Client: The target is a cyanobacterial VapC family toxin from a type II toxin-antitoxin system.

Its sequence is: MTSSPQAHRRRNGPRDPGRRVISLPPYVDTCILLSLLVGDHGFTAAETWLSKQDKQPIWISHWVLLELAGVISRNQRRGDFSAVFAVNLRNELEEFRSQTLSLIEPRANHFMQARRWLDHHDALKLRSGDALHLAIAKHQNLKLITADRQLANAAEFVGCPFELI

The starting design, a 72-residue minibinder, is: GLSISGLAKIIRFHKIKIRLAKNYLADVQNSPRANSRRGRRIKARLRERLRILYRKLAEFQIAYAEAKRAAQ

Predicted structure:
Amino acid sequence: MTSSPQAHRRRNGPRDPGRRVISLPPYVDTCILLSLLVGDHGFTAAETWLSKQDKQPIWISHWVLLELAGVISRNQRRGDFSAVFAVNLRNELEEFRSQTLSLIEPRANHFMQARRWLDHHDALKLRSGDALHLAIAKHQNLKLITADRQLANAAEFVGCPFELI
Amino acid sequence: GLSISGLAKIIRFHKIKIRLAKNYLADVQNSPRANSRRGRRIKARLRERLRILYRKLAEFQIAYAEAKRAAQ
């Protein structure tokens, strides 16, 4: 019964070892970037993911940078980071960002979309910051890369491509 | 497979992690608790982390050189 589009498979057809499927450029949330910079020496999923990326730009947003500034500030206030280490981490973050990452400015429509999700989909249990990541990734046609299962569940629900690592 | 562009990114990333680990090791060495049990444990862990990071950097640098040659 199923009217399968089998006749269209000649381009995406057989499993050809040489074929590559082009995916949307990735958007990396704050937890992934933090894992890359200060994660354990163990071969983390974020490092493995990064090593496999092709020529496509890797995106973050100014919201990611603001969240990272907050994380560094909190760890410094708690005594987990010395003032000297915090300065070094900020400098290394900027070096990595400038050489490796592309940067999106959050816009009003991103905030409005995030607010609508929070107002109408409370069961997703999104934090406001996570809702903003999701809105940016979805509206900019990017694949959300996250280690946060709740954010990944929300991405699936709203139809935003994602990878949980 | 690993792309030339991806390998370049991870090499840069590992160099950054090495610098951060060296900076943190220096920070602990200069702290008042450098010779406490906790201080000595942290230094040992950072030294081991540096050994692993240098090994991985070398492995990725080799892979990068091989990928570059294959592309010629």
């Amino acid at each position: 019964m199923t009217s399968s589009p089998q006749a269209h498979r000649r381009r995406n057809g057989p499993r050809d070892p040489g074929r590559r499927v082009i995916s949307l450029p990735p958007y990396v949330d704050t937890c992934i970037l933090l894992s890359l910079l200060v994660g354990d020496h163990g071969f983390t999923a974020a490092e493995t993911w990064l090593s496999k990326q092709d020529k496509q730009p890797i995106w973050i947003s100014h919201w990611v940078l603001l969240e990272l500034a907050g994380v560094i500030s909190r760890n410094q206030r708690r005594g987990d980071f010395s003032a000297v280490f915090a300065v070094n981490l900020r400098n290394e973050l900027e070096e990595f960002r400038s050489q490796t990452l592309s940067l999106i400015e959050p816009r009003a429509n991103h905030f409005m979309q995030a607010r609508r999700w929070l107002d109408h989909h409370d069961a997703l249990k999104l934090r406001s910051g996570d809702a903003l990541h999701l809105a940016i990734a979805k509206h900019q046609n990017l694949k959300l890369i996250t280690a946060d299962r709740q954010l990944a569940n929300a991405a699936e629900f709203v139809g935003c491509p994602f990878e949980l690592i | 497979g690993l792309s030339i562009s991806g390998l370049a990114k991870i090499i840069r990333f590992h160099k950054i992690k090495i610098r951060l680990a060296k900076n943190y090791l220096a920070d602990v060495q200069n702290s008042p608790r450098a010779n406490s049990r906790r201080g000595r444990r942290i230094k040992a862990r950072l030294r081991e982390r540096l050994r692993i990071l240098y090994r991985k950097l070398a492995e990725f640098q080799i892979a990068y050189a091989e990928a570059k040659r294959a592309a010629q």

How does it sit on the target?

Consultant: Every structure and outcome here is a computed prediction rather than a measurement. The binder's first helix makes most of the interface, running from the target's Leu50 and Gln53, past Phe96 and Glu92, to Phe85 and Ser82. The binder's opening loop lies beside target residues Ser51 to Gln53, and its second helix reaches the target's Gly39 and Phe43.

Client: Gly6, in the binder's first helix, shares a backbone hydrogen bond with the target's Gln53. Is the Gly6Ala variant a stronger binder than the start?

Consultant: No, it is predicted to be weaker, and it cannot be placed reliably on the target. The backbones may approach too closely to admit a methyl group. Gly6 stays.

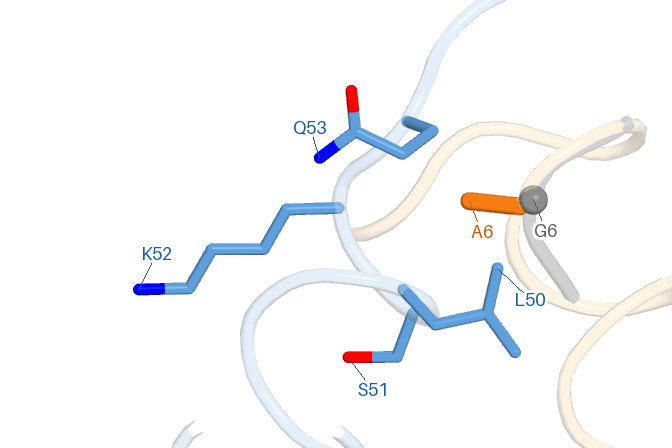
Gly6Ala is laid onto the earlier pose, with the old residue in gray, the new in orange, and target residues Leu50 to Gln53 in blue. Only one of the repeated predictions is pictured each time, with dashes for its possible hydrogen bonds; a bond that most other predictions lack is treated as absent in the text.

Client: Further along that helix, Asp27 hydrogen-bonds to the target's Ser82. Does Asp27Leu hurt or help?

Consultant: It hurts predicted binding and leaves the pose uncertain. Leucine's side chain cannot accept a hydrogen bond, which probably loosens this end of the helix.

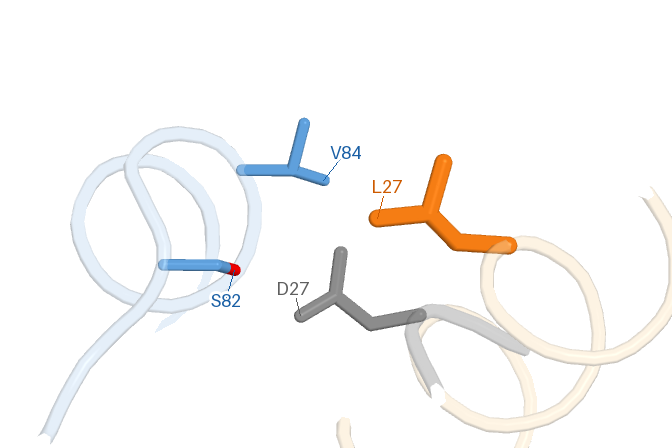
Asp27Leu is shown with the target's Ser82 and Val84.

Client: Arg19, in the first helix, forms salt bridges with the target's Glu92 and Glu95. Does Arg19Thr cost us anything?

Consultant: Yes, binding is expected to fall. No dependable pose emerges, but short, neutral threonine is presumably a poor partner for two glutamates.

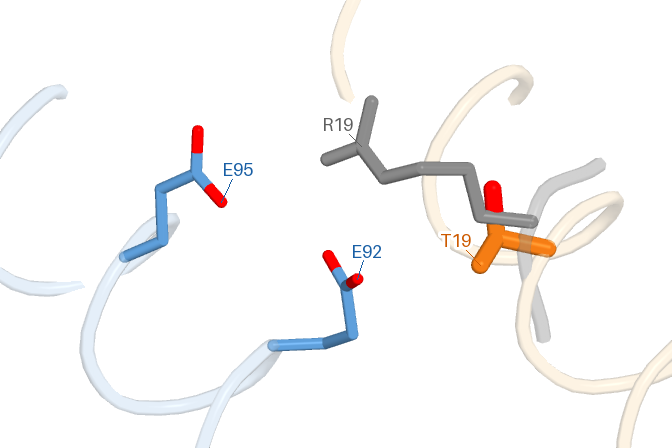
Arg19Thr appears beside the target's Glu92 and Glu95.

Client: The first helix's Asn23 touches the target's Asn88, and the second helix's Arg49 hydrogen-bonds to the target backbone at Gly39. Is Asn23Ala with Arg49Val better, worse or a tie?

Consultant: Far better in the prediction, making this the best design so far. The binder shifts, setting Ala23 against the target's Phe85 and Val49 against its Gly39 and Phe43. Compact nonpolar side chains plausibly suit those aromatic surfaces, though neither change can be credited alone. Both carry forward.

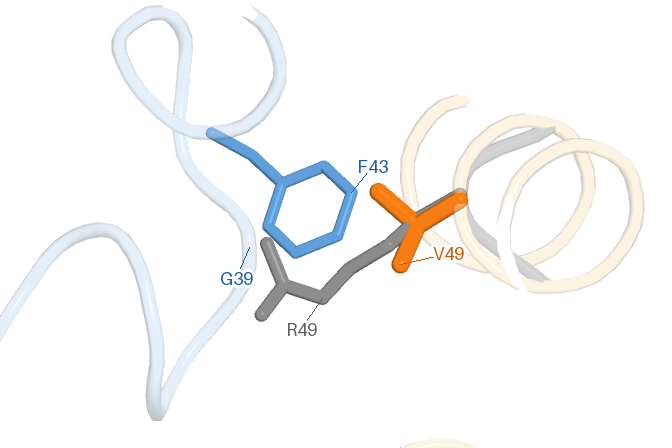
Arg49Val is shown near the target's Gly39 and Phe43, with the old binder laid onto the new pose.

Client: In the first helix, Arg12 now rests on the target's Gln99, and Ile16 on its Glu92 and Glu95. How would Arg12Ala with Ile16Ala change the interaction?

Consultant: It is predicted to weaken it. Ala12 has no lasting contact, Ala16 only grazes Glu92, and the binder's Arg19 loses its salt bridge to Glu95. The alanines probably leave too little surface against the target, so neither is kept.

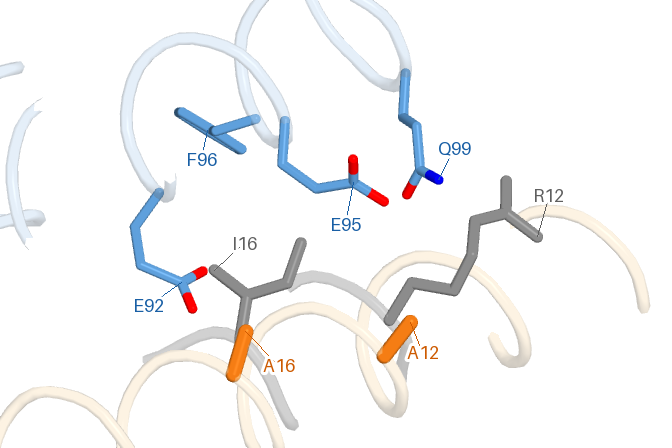
Arg12Ala and Ile16Ala are drawn with the target's Glu92, Glu95, Phe96 and Gln99.

Client: Phe13, in the same helix, touches the target's Leu36, Leu50 and Phe96. Should I prioritize Phe13Ala?

Consultant: Yes, predicted binding rises, and the change carries forward. Ala13 retains only Phe96, while the binder shifts and its Ser3 and Ser5 hydrogen-bond to the target backbone at Gln53 and Asp54. The large ring may have kept the helix from settling, even amid hydrophobic neighbours.

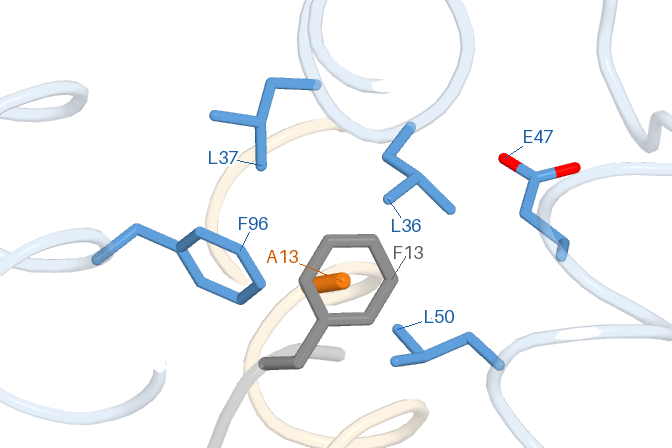
Phe13Ala appears among the target's Leu36, Leu50 and Phe96.

Client: The binder's Arg12 now touches the target's Phe96 and hydrogen-bonds to Gln99 and Thr100. Leu20, two turns along, meets the target's Phe85, Asn88, Leu89 and Glu92. Is Arg12Gln with Leu20Trp stronger than the best design so far?

Consultant: No, it is predicted to be far weaker. Gln12 keeps just the Gln99 bond, and in a shifted pose Trp20 lies against the target's Leu37, Glu92 and Phe96. Tryptophan may be too bulky for leucine's place, though losing the arginine could also matter.

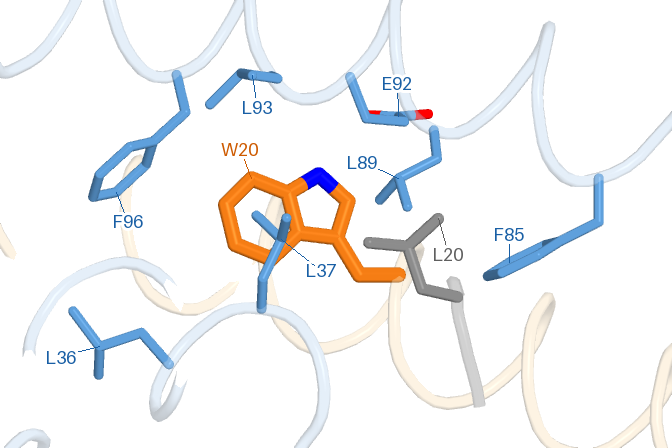
Leu20Trp is shown with the target's Leu37, Phe85, Leu89, Glu92 and Phe96.

Client: The binder's Ile16 lies against the target's Leu37, Glu92 and Phe96, next to the patch Leu20 covers. Does Ile16Ala with Leu20Lys hurt or help?

Consultant: It hurts predicted binding badly, and no trustworthy pose results. Shrinking one hydrophobic side chain and putting a charge on the other probably undermines the middle of the interface.

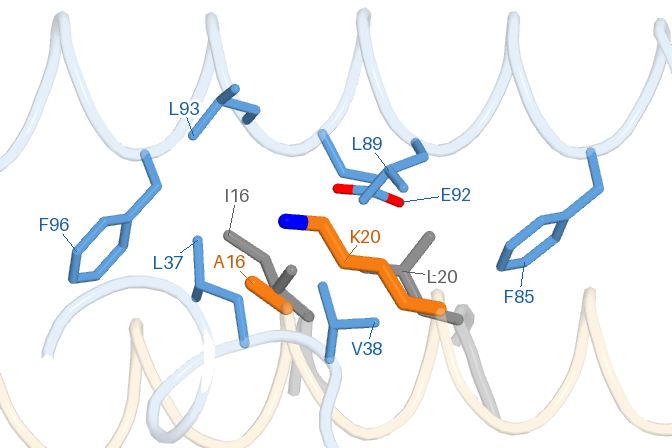
Ile16Ala and Leu20Lys are laid onto the earlier pose near the target's Leu37, Phe85, Leu89 and Phe96.

Client: Suppose Leu20Lys, at that same patch, comes with Asp27Ile, replacing the partner of the target's Ser82. Does that cost us anything?

Consultant: Yes, a great deal of predicted binding, and the placement is unresolved. Burying a charge and giving up a hydrogen bond are both plausible causes, and this pair cannot separate them.

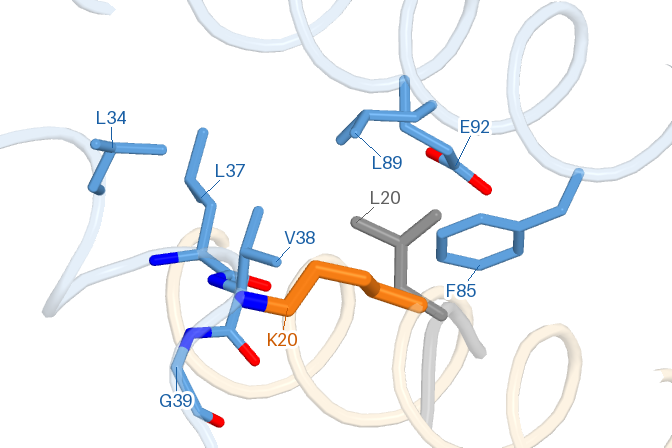
Leu20Lys is laid onto the earlier pose beside the target's Leu37, Phe85, Leu89 and Glu92.

Client: Leu2, in the opening loop, touches the target's Ser51 and Lys52, while Ile16 still meets its Leu37, Glu92 and Phe96. How would you tag Leu2Ser with Ile16Arg: better, worse or tie?

Consultant: Worse, by a large predicted margin. The binder moves, and Ser2 only brushes the target's Lys55. Arg16 gains a salt bridge to Glu92 but leaves Leu37 and Phe96. The charge pair apparently cannot repay the packing lost at the two sites.

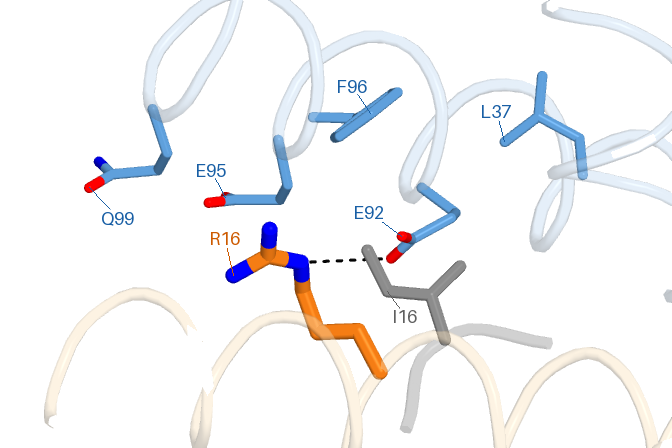
Ile16Arg is drawn with the target's Leu37, Glu92, Glu95 and Phe96.

Client: Lys9, in the first helix, contacts the target's Leu50, Ile58 and Thr100 and hydrogen-bonds to its Asp54 backbone. How would Lys9Met change the interaction?

Consultant: The prediction is about the same, so Lys9 stays. Met9 loses the hydrogen bond, keeps the other neighbours and adds the target's Gln53. A long, flexible chain may matter more here than the charge.

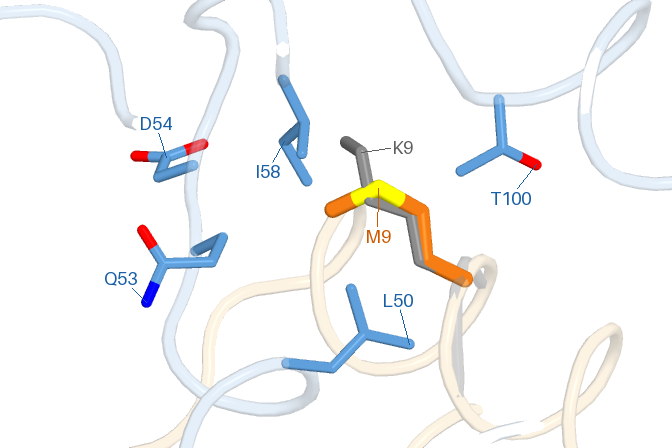
Lys9Met appears with the target's Leu50, Gln53, Asp54, Ile58 and Thr100.

Client: In the second helix, Arg45 touches the target's Asp40, and Val49 now meets its Asp40, His41 and Gly42. Should I prioritize Arg45Val with Val49Lys?

Consultant: No, computed binding falls. Val45 makes no consistent contact, and Lys49 trades its packing for hydrogen bonds to the target backbone at Val38 and Gly39. That fits a nonpolar preference at position 49, although removing the arginine beside Asp40 may contribute.

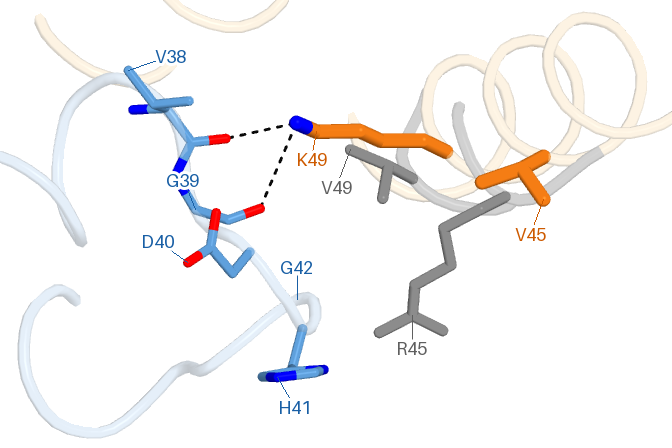
Arg45Val and Val49Lys are shown along target residues Val38 to Gly42.

Client: The binder's Ala23 touches the target's Phe85, and Arg38, in the second helix, forms a salt bridge with the target's Asp80. Is Ala23Met with Arg38His stronger?

Consultant: No, it is modelled as equivalent, and neither is adopted. Met23 reaches the target's Asn88 as well as Phe85, while His38 loses touch. Either both positions are tolerant or the effects cancel.

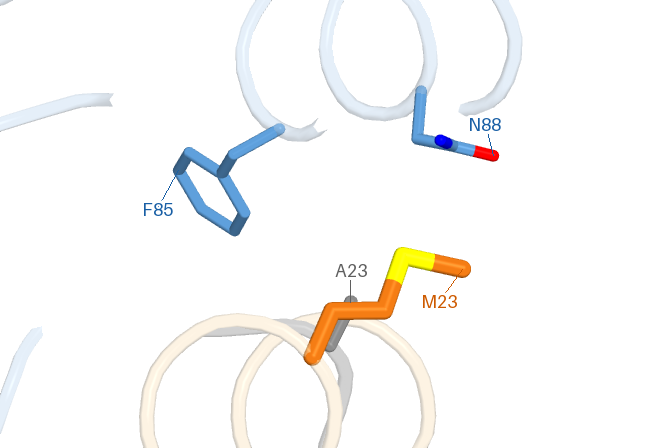
Ala23Met is drawn beside the target's Phe85 and Asn88.

Client: The binder's Asp27 and Arg45 still meet the target's Ser82 and Asp40, respectively. Does Asp27Tyr with Arg45Leu hurt or help?

Consultant: It hurts severely in the prediction, with no reliable pose to inspect. Both changes remove a charged partner for a polar target loop, which may explain the loss.

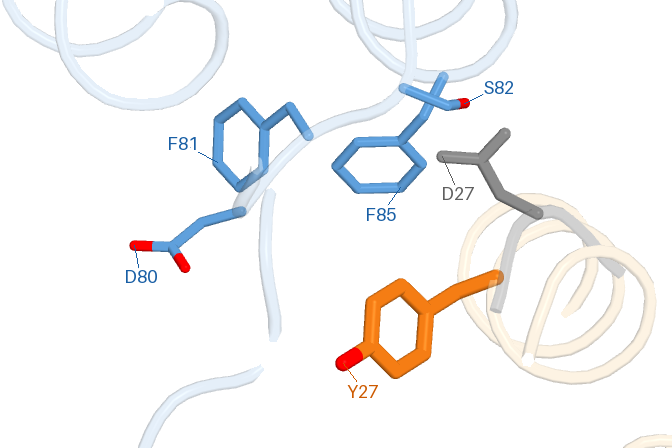
Asp27Tyr appears near the target's Asp80, Phe81, Ser82 and Phe85.

Client: Ile10, in the first helix, rests against the target's Glu47, Leu50 and Ser51. Does Ile10Met cost us anything?

Consultant: No, it gains predicted binding and joins the best design so far. Met10 contacts the target's Leu50 and Gln53, and the pose shifts so that the binder's Leu2 and Ser3 engage the target's Asp54. An unbranched side chain may fit this spot more easily.

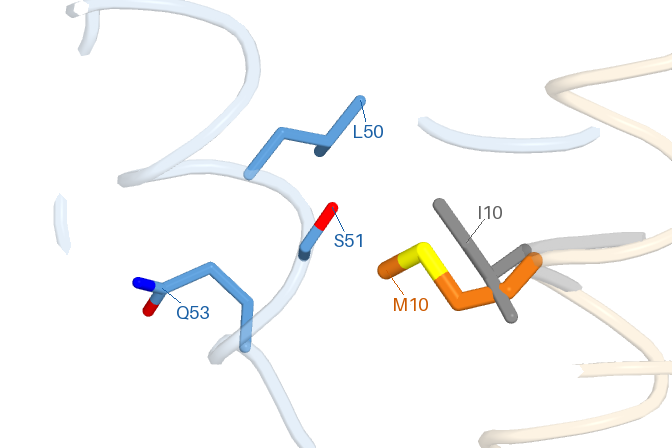
Ile10Met is shown with the target's Leu50, Ser51 and Gln53, with the old binder laid onto the new pose.

Client: With Met10 on those residues, Lys17 in the same helix touches the target's Leu36 and Phe96 and forms a salt bridge with its Glu47. Is Met10Gln with Lys17Leu better, worse or a tie?

Consultant: Better, as modelled, and both carry forward. Gln10 hydrogen-bonds to the target backbone at Leu50 and Gln53, and Leu17 nestles against the target's Leu36, Leu37 and Phe96. Each seems to match its surroundings, an amide for exposed backbone and a hydrocarbon for a greasy patch, but their separate shares are unknown.

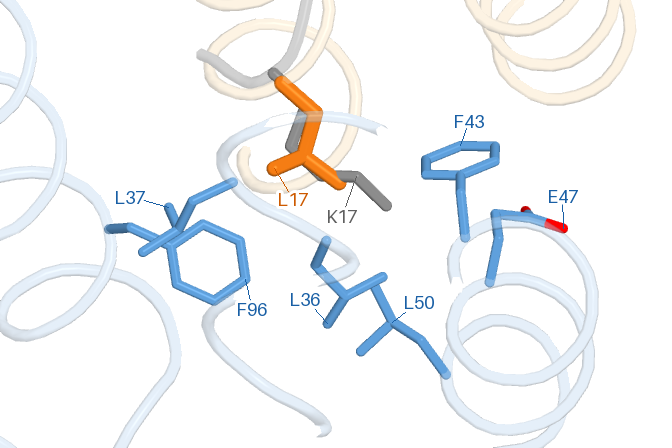
Lys17Leu is drawn among the target's Leu36, Leu37, Glu47 and Phe96.

Client: The binder's Asp27 now hydrogen-bonds to both the side chain and backbone of the target's Ser82, and touches Phe85. How would Asp27Glu change the interaction?

Consultant: It is expected to make little difference, so Asp27 stays. Glu27 preserves those bonds and the Phe85 contact, suggesting that the carboxylate matters more than the exact length.

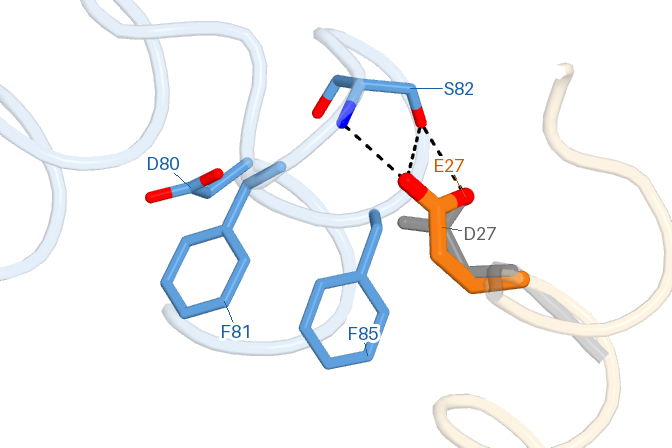
Asp27Glu appears beside the target's Ser82 and Phe85.

Client: Lys56, in the second helix, leans on the target's Glu47. Should I prioritize Lys56Gly?

Consultant: There is no particular reason to, since predicted binding holds level, and Lys56 stays. Gly56 makes no lasting contact, but the binder's Ile52 now meets Glu47 and may compensate.

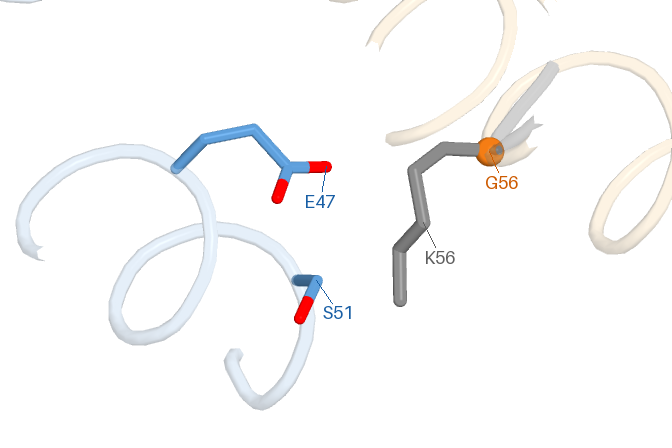
Lys56Gly is shown with the target's Glu47 and Ser51.

Client: Tyr24, in the first helix, touches the target's Val38, Phe81 and Phe85. The binder's Arg38 pairs with the target's Asp80 but also lies near its Arg78. Is Tyr24Val with Arg38Asn stronger?

Consultant: No, it is predicted to be equivalent, and neither is kept. Val24 holds on to the target's Val38 and Phe85, while Asn38 disengages. Losing the salt bridge may be offset by relief from the repulsion between arginines.

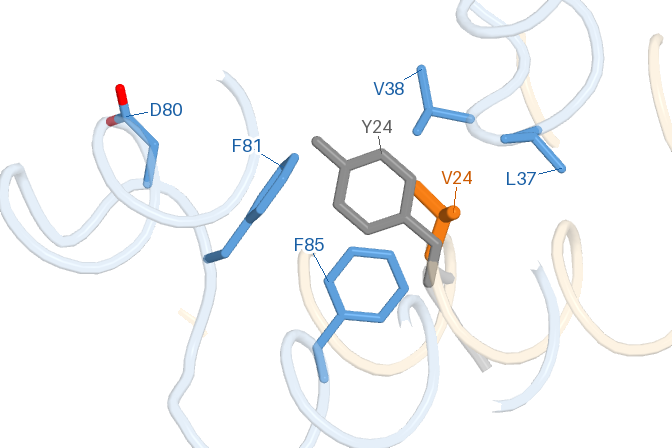
Tyr24Val is drawn with the target's Val38, Phe81 and Phe85.

Client: Which design ranks best overall?

Consultant: The one carrying Ile10Gln, Phe13Ala, Lys17Leu, Asn23Ala and Arg49Val relative to the start. It is predicted to bind far better than the starting design, with a confidently modelled interface.

Its sequence is: GLSISGLAKQIRAHKILIRLAKAYLADVQNSPRANSRRGRRIKARLREVLRILYRKLAEFQIAYAEAKRAAQ

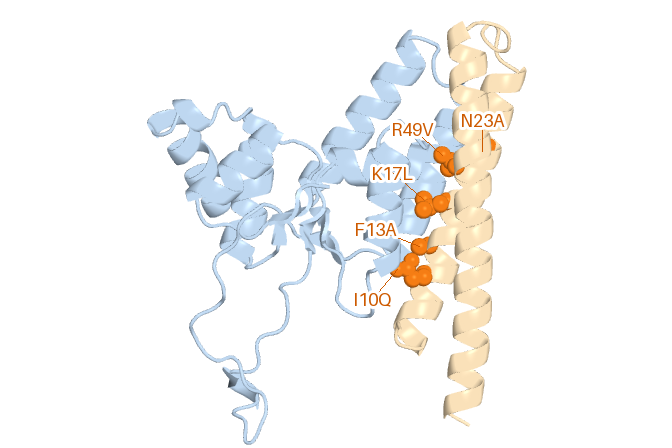
The final complex shows the target in pale blue and the binder in pale orange, with side chains that differ from the start as orange spheres.

Client: So what does this target want from a binder?

Consultant: The predictions favor a first helix with a hydrophobic centre, where Ile16, Leu17 and Leu20 cover the target's Leu36, Leu37, Phe85, Leu89 and Phe96. They favor small residues at binder positions 6 and 13, and an unbranched one at 10. Around that centre, the binder's Gln10 bonds to the target backbone, Arg19 pairs with the target's Glu92, and either aspartate or glutamate at 27 holds the target's Ser82. On the second helix, nonpolar Val49 beside the target's Phe43 appears useful. The evidence for positions 16, 17, 20 and 49 comes only from paired changes.

Binder positions 9 and 56 tolerate the replacements tried, as do 23, 24 and 38 within pairs. The predictions argue against aromatic bulk at 13 or 20, alanine or arginine at 16, lysine at 20, a positive charge at 49, and giving up the charged groups at 19 and 27.